Substitutions in a nanobody directed at an Alteromonas acetyltransferase domain

The target was a maltose/galactoside acetyltransferase domain-containing protein from Alteromonas: MSDNALFNDENWQLMTTGQWYQTNSKVLASFRREIKRQCQQFNQAQGERRKLLQRALLPNVEAVIGSHFASDYGFQIKSDGIFTAGEFLTILDGASVKIGVDTIIGDGVVITSVEHHKSPQARLQGWQKASPVIIGNRVTIGNGVTILPGAVIADDGVIKDGEIVGRR

The starting binder was a nanobody of 115 residues: QVQLVESGGGLVQAGGSLRLSCAASGFTYPPFAMAWYRQAPGKEREWVAAIIVLINIPKYADSVKGRFTISRDNAKNTVYLQMNSLKPEDTAVYYCYVVDSGDYWGQGTQVTVSA

Predicted starting complex, target first:
């Protein structure tokens, strides 16, 4: 059994099992705040420091990633080989995000596994739900694409600039 | 004021084991990640293993998976590298590296694996 405070947190367990959770819980918010700080350092780093920061921030990923990368947790992103991404990639990995080998991602892409509650009151209170995103091998994702919670993109798919890809 | 002190290196026969330690001091906050690198003569320094402190998750280079284990003593800010089934190609100077707001490297400890 893990002794890690994050993995034992009620909201972590709700988030990772696809249930409604409080994104503003102290444990989740503190973790995301540290990841944000590390992303800032990664985006300013070069050379060996950048490689080590990428390994620590994205321990389950092999990738070439451009400037201004952002993520919520980092370690919920997984690749099955090397993918390439441009600048301003955002991956919100409340649920897992899997990216296949040789996939190419353009600039300004947002991949989100998280969604807000439909009720305005619940949304203001921080209720969210997370659904995994699966992106296959050799996918081409254009600039400015948004990939929504629960999306599945098959191998060899081509997503044109500006498209929004959702579940169904 | 940050200091990293590696220990545990030495000479060992192929198939043997060694345990490396890296004691980290002078940090105001727990570091983000702690790692081991190694450098063989005439080669580039290469990453061996890391532990991401906040989530206590170890990661390994493919060449050492199943043979090496990284672990951390949270109370002491000490990271360990248990090296089993050692091979001559593991011969290198092993360096502790700590990521925080800056880059911190230890001075290294020699590991020599004889055939």
């Amino acid at each position: 059994m893990s002794d890690n405070a994050l993995f034992n947190d009620e909201n972590w367990q709700l988030m990772t099992t696809g249930q409604w959770y409080q994104t503003n819980s102290k444990v989740l918010a503190s973790f995301r705040r540290e990841i944000k700080r590390q992303c800032q350092q990664f985006n300013q780093a070069q050379g060996e420091r950048r490689k080590l920061l990428q390994r620590a921030l994205l321990p389950n990923v092999e990738a070439v990633i451009g400037s201004h990368f952002a993520s919520d947790y980092g370690f919920q992103i997984k690749s099955d080989g090397i993918f390439t991404a441009g600048e301003f990639l955002t991956i919100l990995d409340g649920a897992s995000v899997k990216i296949g080998v040789d996939t190419i991602i353009g600039d300004g892409v947002v991949i989100t596994s998280v969604e807000h509650h439909k009720s305005p009151q619940a949304r203001l209170q921080g209720w969210q739900k997370a659904s995994p995103v699966i992106i296959g091998n050799r996918v081409t994702i254009g600039n400015g694409v948004t990939i929504l919670p629960g999306a599945v993109i098959a191998d060899d798919g081509v997503i044109k600039d500006g498209e929004i890809v959702g579940r169904r | 004021q940050v200091q990293l002190v590696e220990s545990g290196g030495g000479l060992v026969q192929a198939g043997g084991s060694l345990r490396l330690s890296c004691a980290a001091s002078g940090f105001t906050y727990p570091p983000f990640a702690m790692a081991w690198y190694r450098q063989a003569p005439g080669k580039e320094r290469e990453w061996v293993a890391a532990i991401i402190v906040l989530i206590n998750i170890p990661k390994y280079a493919d060449s050492v998976k199943g043979r090496f284990t990284i672990s951390r003593d949270n109370a002491k800010n000490t990271v360990y590298l248990q090296m089993n089934s050692l091979k001559p190609e593991d011969t290198a100077v092993y360096y502790c590296y700590v990521v925080d707001s800056g880059d911190y490297w230890g001075q290294g400890t020699q590991v020599t694996v004889s055939a």

The site was mostly helical. In the starting model, the binder's CDR2 lay against target Phe7, Phe31, Phe75 and Pro59, CDR1 reached target Gln38, and CDR3 covered target Arg49, Leu52 and Leu53. Numbering runs sequentially along each chain and follows no antibody scheme.

All structures were computed, and every effect reflects a model's assessment of the interface, not a measurement. Each mutant was made from, and compared with, the best design so far, called the baseline. Substitutions always refer to the binder.

The first mutant was p.Phe32Tyr + p.Leu54Ile + p.Asp100Gly. Binder Phe32 had packed against target Gln38, Ala56 and Leu57, binder Leu54 against target Phe31 and Glu34, and binder Asp100 had grazed target Gln41 and Arg49. With this variant, the binder was predicted to bind about as before, so the baseline stood. Tyr32 lay against target Gln38, Gln41 and Leu53, Ile54 kept its predecessor's contacts, and the Gly100 backbone hydrogen-bonded to target Arg49.

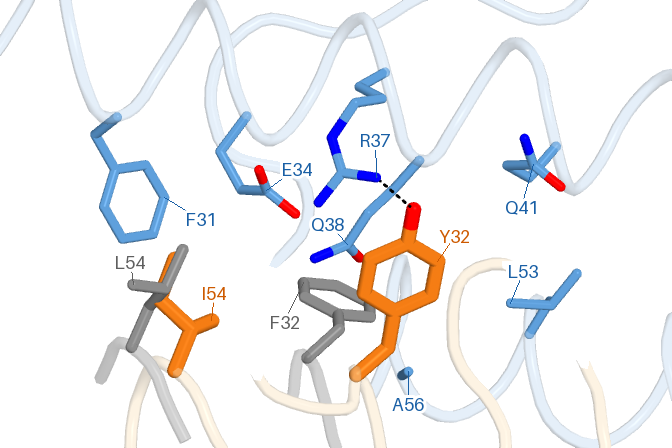
Substitutions p.Phe32Tyr and p.Leu54Ile near target Phe31, Glu34, Gln38 and Gln41, with old side chains gray, new ones orange and target residues blue. Here and below, any dashes link polar atoms that lie close in one sampled model; the text follows the consensus of the predictions, so the two can differ.

In CDR3, p.Ser101Asp replaced a serine that only brushed target Arg37, Gln41 and Arg49. Under this substitution the modelled interface became much stronger, and the mutant became the baseline. Asp101 formed a salt bridge with target Arg37, packed against target Gln41 and hydrogen-bonded through its backbone to target Arg49. A carboxylate facing a positively charged patch probably accounted for much of the gain.

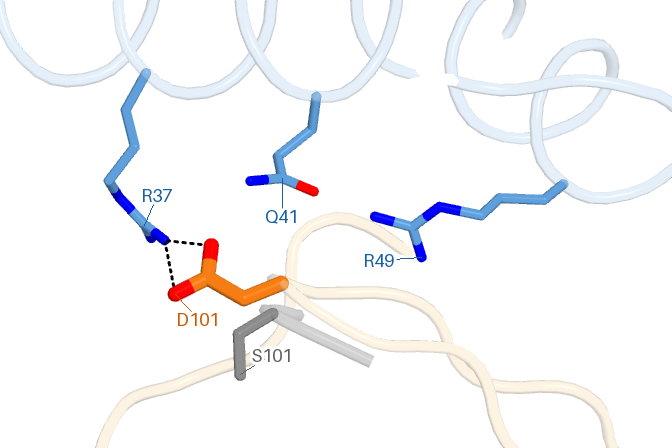
Substitution p.Ser101Asp beside target Arg37, Gln41 and Arg49.

In CDR2, p.Lys59Gln altered a lysine that rested on target Pro59 and hydrogen-bonded to its backbone. The substitution appeared to impair predicted binding severely and was discarded. Glutamine kept both interactions, so the local contacts did not explain the loss. Farther away, binder Phe32 slid from target Arg37 and Gln41 toward Ala56 and Leu57, suggesting a subtly different seating.

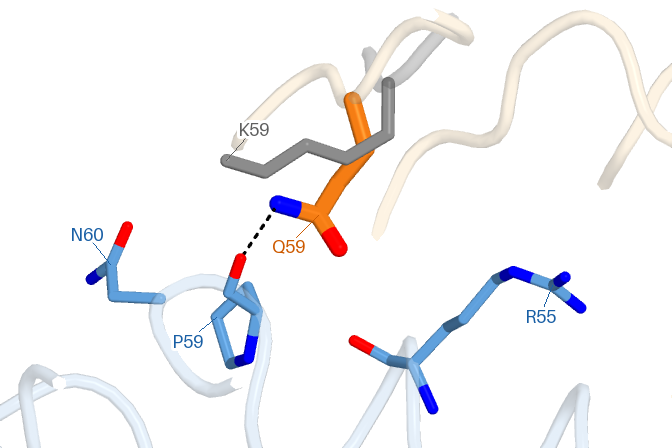
Substitution p.Lys59Gln beside target Arg55, Pro59 and Asn60.

Mutant p.Asp101Gly removed the side chain paired with target Arg37. Once this change was made, the binder was predicted to bind far more loosely, and Asp101 was retained. Glycine scarcely reached the target, and the loss of the salt bridge was the likely cause, perhaps compounded by a more flexible loop.

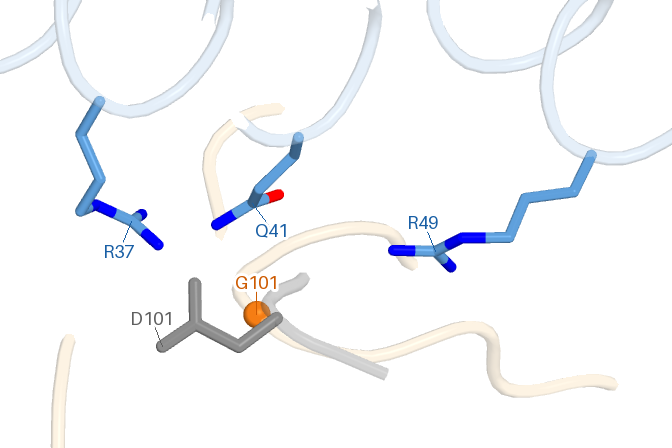
Substitution p.Asp101Gly near target Arg37, Gln41 and Arg49.

Next came p.Leu54Lys + p.Asp100Tyr + p.Asp103Glu. Binder Leu54 had packed against target Phe31, Glu34 and Ile35, while target Arg49 had held the backbone of binder Asp100 and formed a salt bridge with binder Asp103. The computed interface became much weaker, and the set was rejected. No reliable arrangement of the complex emerged. A lysine on a partly hydrophobic surface may have been costly, but its effect could not be separated from the others.

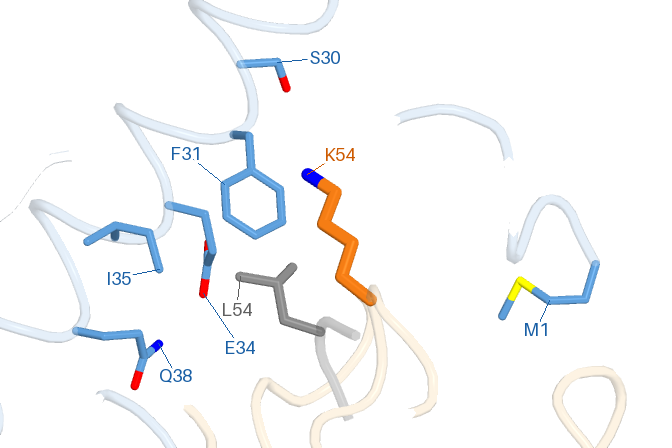
Substitution p.Leu54Lys near target Phe31, Glu34, Ile35 and Gln38.

Mutant p.Asp103Ser changed only the aspartate that lay against target Arg49 and paired with its charge. It appeared to improve predicted binding and became the baseline. Ser103 made a hydrogen bond to the same arginine. The contacts did not reveal why this should outdo a salt bridge, although the change may have eased repulsion among the closely spaced aspartates of CDR3.

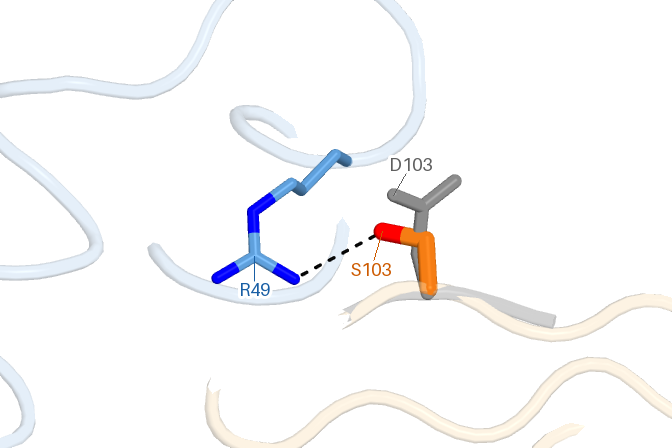
Substitution p.Asp103Ser beside target Arg49.

With p.Asp101Arg, the charge facing target Arg37 was reversed. The binder was then expected to bind much more loosely, and the baseline was kept. Arg101 preserved the backbone hydrogen bond to target Arg49 but brought a positive charge close to target Arg37, presumably turning attraction into repulsion.

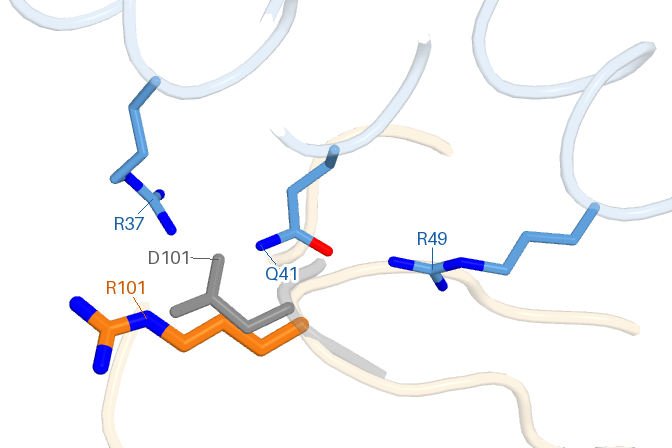
Substitution p.Asp101Arg near target Arg37, Gln41 and Arg49.

Mutant p.Asn56Tyr enlarged a CDR2 residue that had no consistent contact with the target. Under this substitution the predicted interface became weaker, and it was not adopted. The tyrosine found no steady partner either. Binder Ile57 moved against target Pro59 and binder Lys59 lost a hydrogen bond to target Asn60, so the effect may have been indirect, through the shape of the loop.

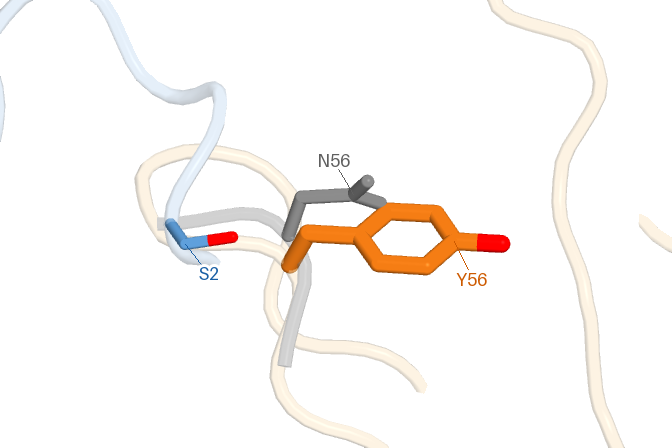
Substitution p.Asn56Tyr near target Ser2.

At the start of CDR2, p.Ala50Pro replaced an alanine in glancing contact with target Leu52. It appeared to impair modelled binding greatly and was dropped. The binder could no longer be placed with confidence. Proline lacks a backbone amide hydrogen and may have distorted the strand leading into the loop.

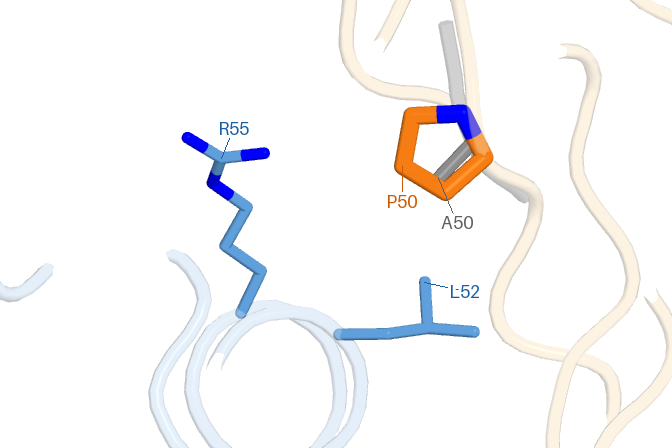
Substitution p.Ala50Pro near target Leu52 and Arg55.

Mutant p.Ala50Gly + p.Asp101Tyr + p.Ser103Leu changed that same alanine, the aspartate paired with target Arg37 and the serine bonded to target Arg49. With these in place, the binder was predicted to bind far more loosely, leaving the baseline unchanged. The model gave no dependable complex. Removal of Asp101 was a plausible contributor, given the earlier mutants, but the other substitutions may also have mattered.

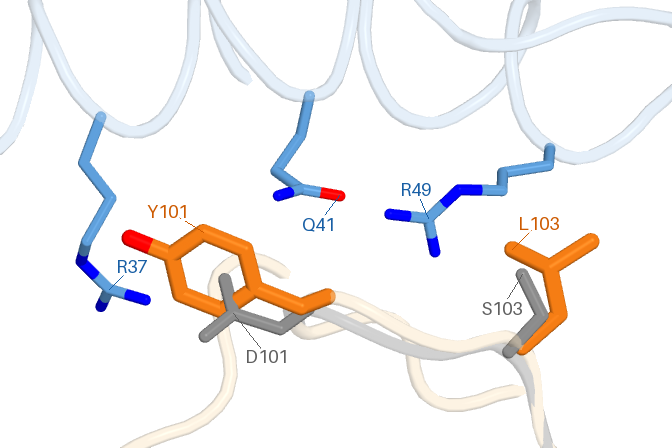
Substitutions p.Asp101Tyr and p.Ser103Leu, superimposed on the baseline pose, near target Arg37, Gln41 and Arg49.

In CDR1, p.Pro30Ser replaced a proline that just reached target Arg37. The computed interface became neither stronger nor weaker to any clear degree, and proline stayed. Serine made the same marginal contact, suggesting that little depended on this side chain.

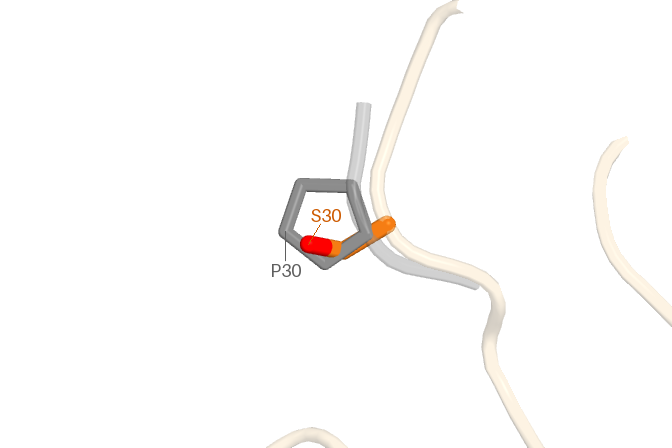
Substitution p.Pro30Ser, with no target residue close enough to be drawn.

Mutant p.Asp101Leu put a nonpolar residue of similar shape in place of the aspartate that engaged target Arg37, Gln41 and Arg49. It appeared to impair predicted binding and was set aside. Leu101 still packed against target Gln41 but lost the salt bridge and backbone hydrogen bond, while binder Tyr29 settled against target Arg37. This packing may explain why leucine cost less than glycine or arginine had.

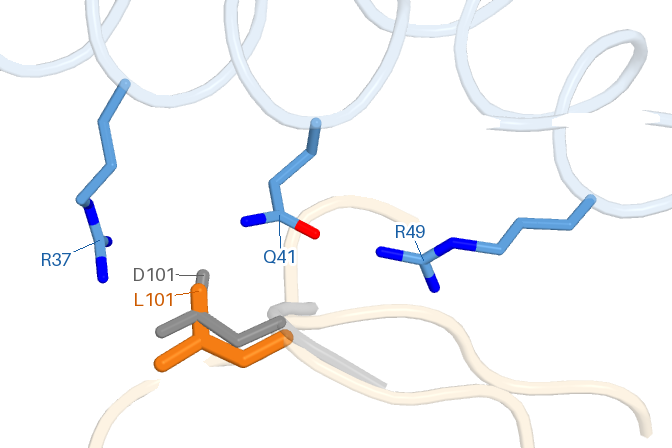
Substitution p.Asp101Leu beside target Arg37, Gln41 and Arg49.

Mutant p.Phe32Lys replaced the CDR1 ring that by now lay against target Arg37, Gln38, Gln41 and Leu53. Once lysine was introduced, the binder was expected to bind much more loosely, and phenylalanine was kept. No trustworthy binding mode was found. Lysine probably failed to supply the ring's broad packing surface, and its charge would have sat near target Arg37.

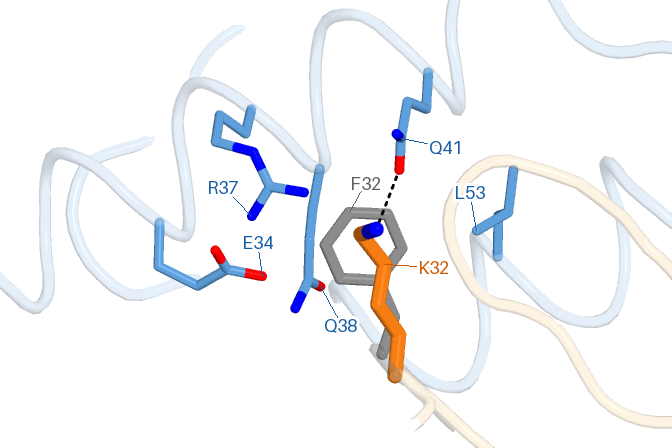
Substitution p.Phe32Lys near target Arg37, Gln38, Gln41 and Leu53.

In CDR2, p.Ile55Thr altered a residue nestled among target Phe7, Phe31 and Phe75. Under this substitution the modelled interface became much weaker, and the baseline stood. Thr55 still touched target Phe31 and Phe75 but no longer reached Phe7. A shorter side chain bearing a hydroxyl was probably a poor fit for this aromatic cluster.

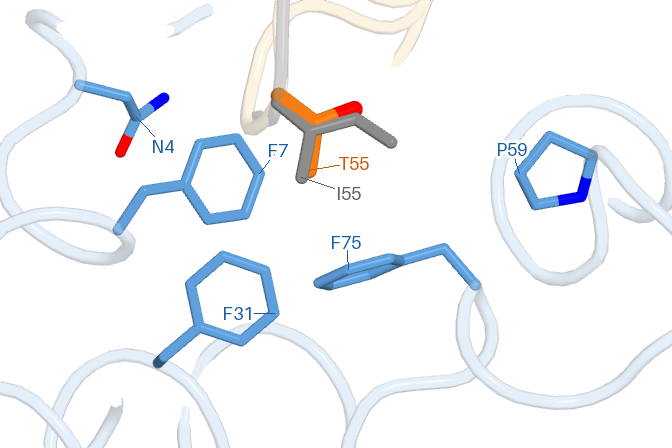
Substitution p.Ile55Thr among target Phe7, Phe31 and Phe75.

Mutant p.Tyr29Leu + p.Ile57Leu + p.Asp100Gly changed all three CDRs. Binder Tyr29 and Ile57 had no lasting target contacts, and binder Asp100 bonded to target Arg49 through its backbone. The combination appeared to improve predicted binding and became the baseline. Leu29 grazed target Arg37, Leu57 packed against target Pro59, and Gly100 kept the backbone bond. Binder Ser103 now packed against target Arg49 instead of hydrogen-bonding to it, and binder Lys59 lost its bond to target Asn60. The added nonpolar contact may have helped, but no substitution was tested alone.

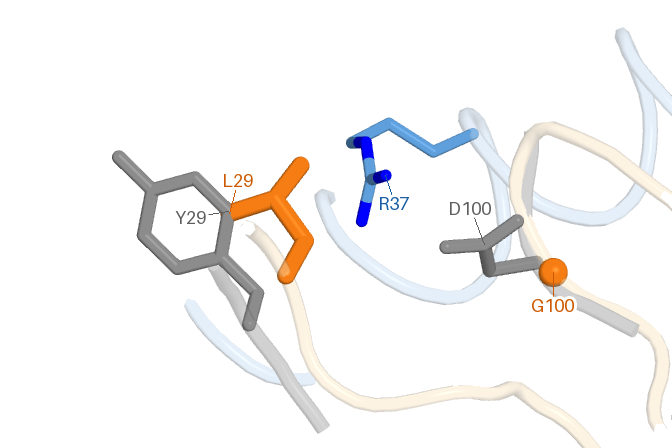
Substitutions p.Asp100Gly and p.Tyr29Leu near target Arg37.

In p.Ala35Tyr + p.Gly100Ser + p.Ser103Trp, the replaced alanine had packed against target Leu52, and the glycine and serine had both contacted target Arg49. With this variant, the binder was predicted to bind far more loosely, and it was rejected. Its placement on the target was uncertain. Large rings may have crowded a close-fitting surface, although no single substitution could be blamed.

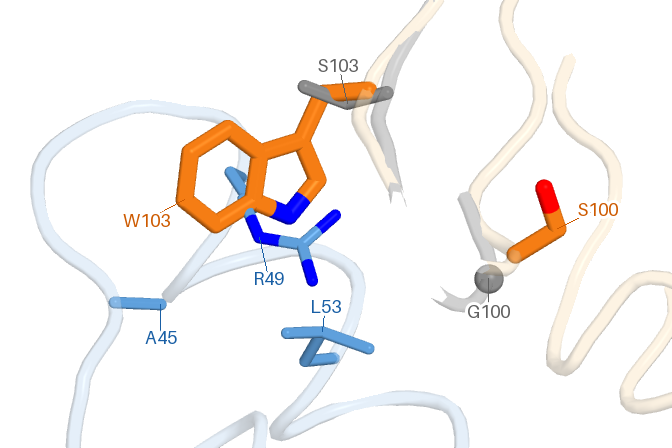
Substitutions p.Ser103Trp and p.Gly100Ser, superimposed on the baseline pose, near target Ala45, Arg49 and Leu53.

Mutant p.Leu54His + p.Gly100Ser + p.Ser103Asn changed the leucine lying on target Phe31, Glu34 and Ile35, along with the same neighbors of target Arg49. The computed interface became much weaker, and the baseline was retained. Ser100 and Asn103 both hydrogen-bonded to target Arg49, but His54 touched only target Glu34. The binder shifted, losing the packing of its Ala33 and Ala35 on target Leu52 and the bond from its Tyr37 to target Glu48. Lost hydrophobic contact plausibly outweighed the polar gain, whichever substitution caused it.

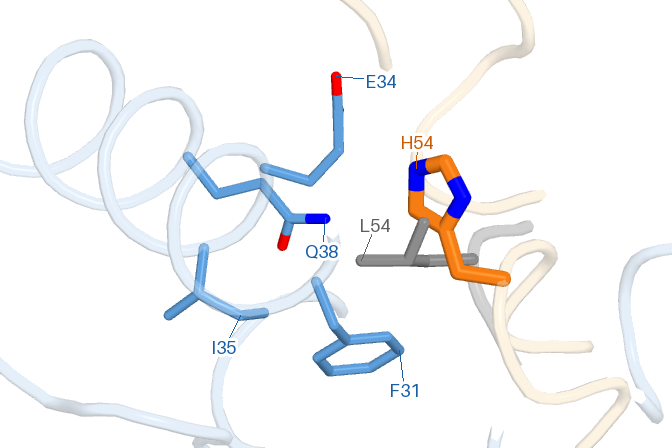
Substitution p.Leu54His near target Phe31, Glu34, Ile35 and Gln38.

Mutant p.Ile52Asn + p.Gly100Pro + p.Ser103Ala replaced an isoleucine resting on target Ala56 and Pro59, again with the glycine and serine beside target Arg49. The set appeared to impair predicted binding severely and was not kept. No convincing complex was modelled. Either a polar residue on a nonpolar patch or a proline constraining CDR3 could have contributed.

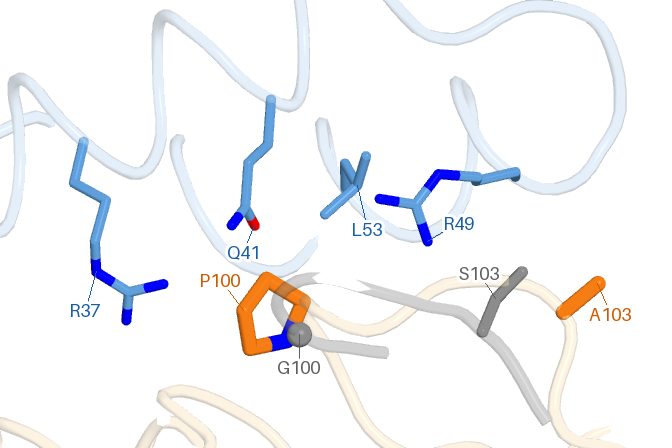
Substitutions p.Gly100Pro and p.Ser103Ala near target Arg37, Gln41, Arg49 and Leu53.

The best design overall was therefore p.Tyr29Leu + p.Ile57Leu + p.Asp100Gly + p.Ser101Asp + p.Asp103Ser. It had a confidently modelled interface and was predicted to bind far better than the starting nanobody.

Its sequence was: QVQLVESGGGLVQAGGSLRLSCAASGFTLPPFAMAWYRQAPGKEREWVAAIIVLINLPKYADSVKGRFTISRDNAKNTVYLQMNSLKPEDTAVYYCYVVGDGSYWGQGTQVTVSA

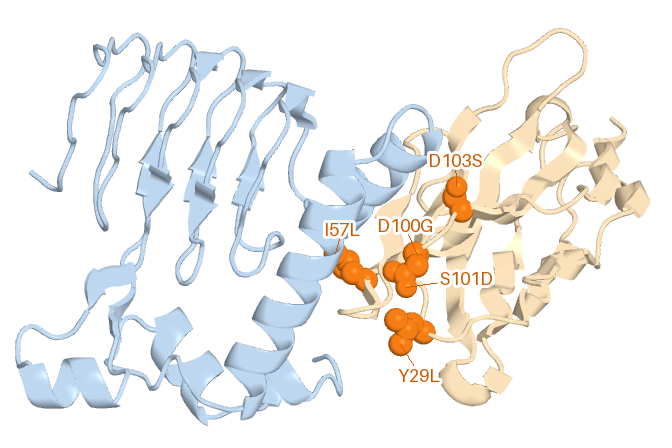
The whole final complex, with the target pale blue, the binder pale orange and side chains that differ from the start shown as orange spheres.

The predictions favored a binder that met this target's arginines selectively. Aspartate at binder position 101, opposite target Arg37, outperformed serine, glycine, leucine and arginine. Target Arg49, in contrast, was held by the backbone of binder residues 100 to 102, and serine was preferred to aspartate at position 103.

Elsewhere they favored nonpolar packing: an aromatic ring at binder position 32 against target Gln38 and Leu53, isoleucine at 55 among the target phenylalanines, and probably aliphatic residues at 52, 54 and 57. Binder Ala33, Ala35, Tyr97 and Val99 covered target Leu52, while binder Tyr37 bonded to target Glu48 and binder Trp47 lay on target Arg55, though none of these was varied alone. Lysine was preferred to glutamine at binder position 59, for reasons that remained unclear.

The predictions argued against positive charge at binder positions 32 and 101, a small polar residue at 55, proline at 50 and tyrosine at 56. Less certainly, since these arose only in combinations, they discouraged polar residues at 52 and 54 and bulky ones at 35, 100 and 103.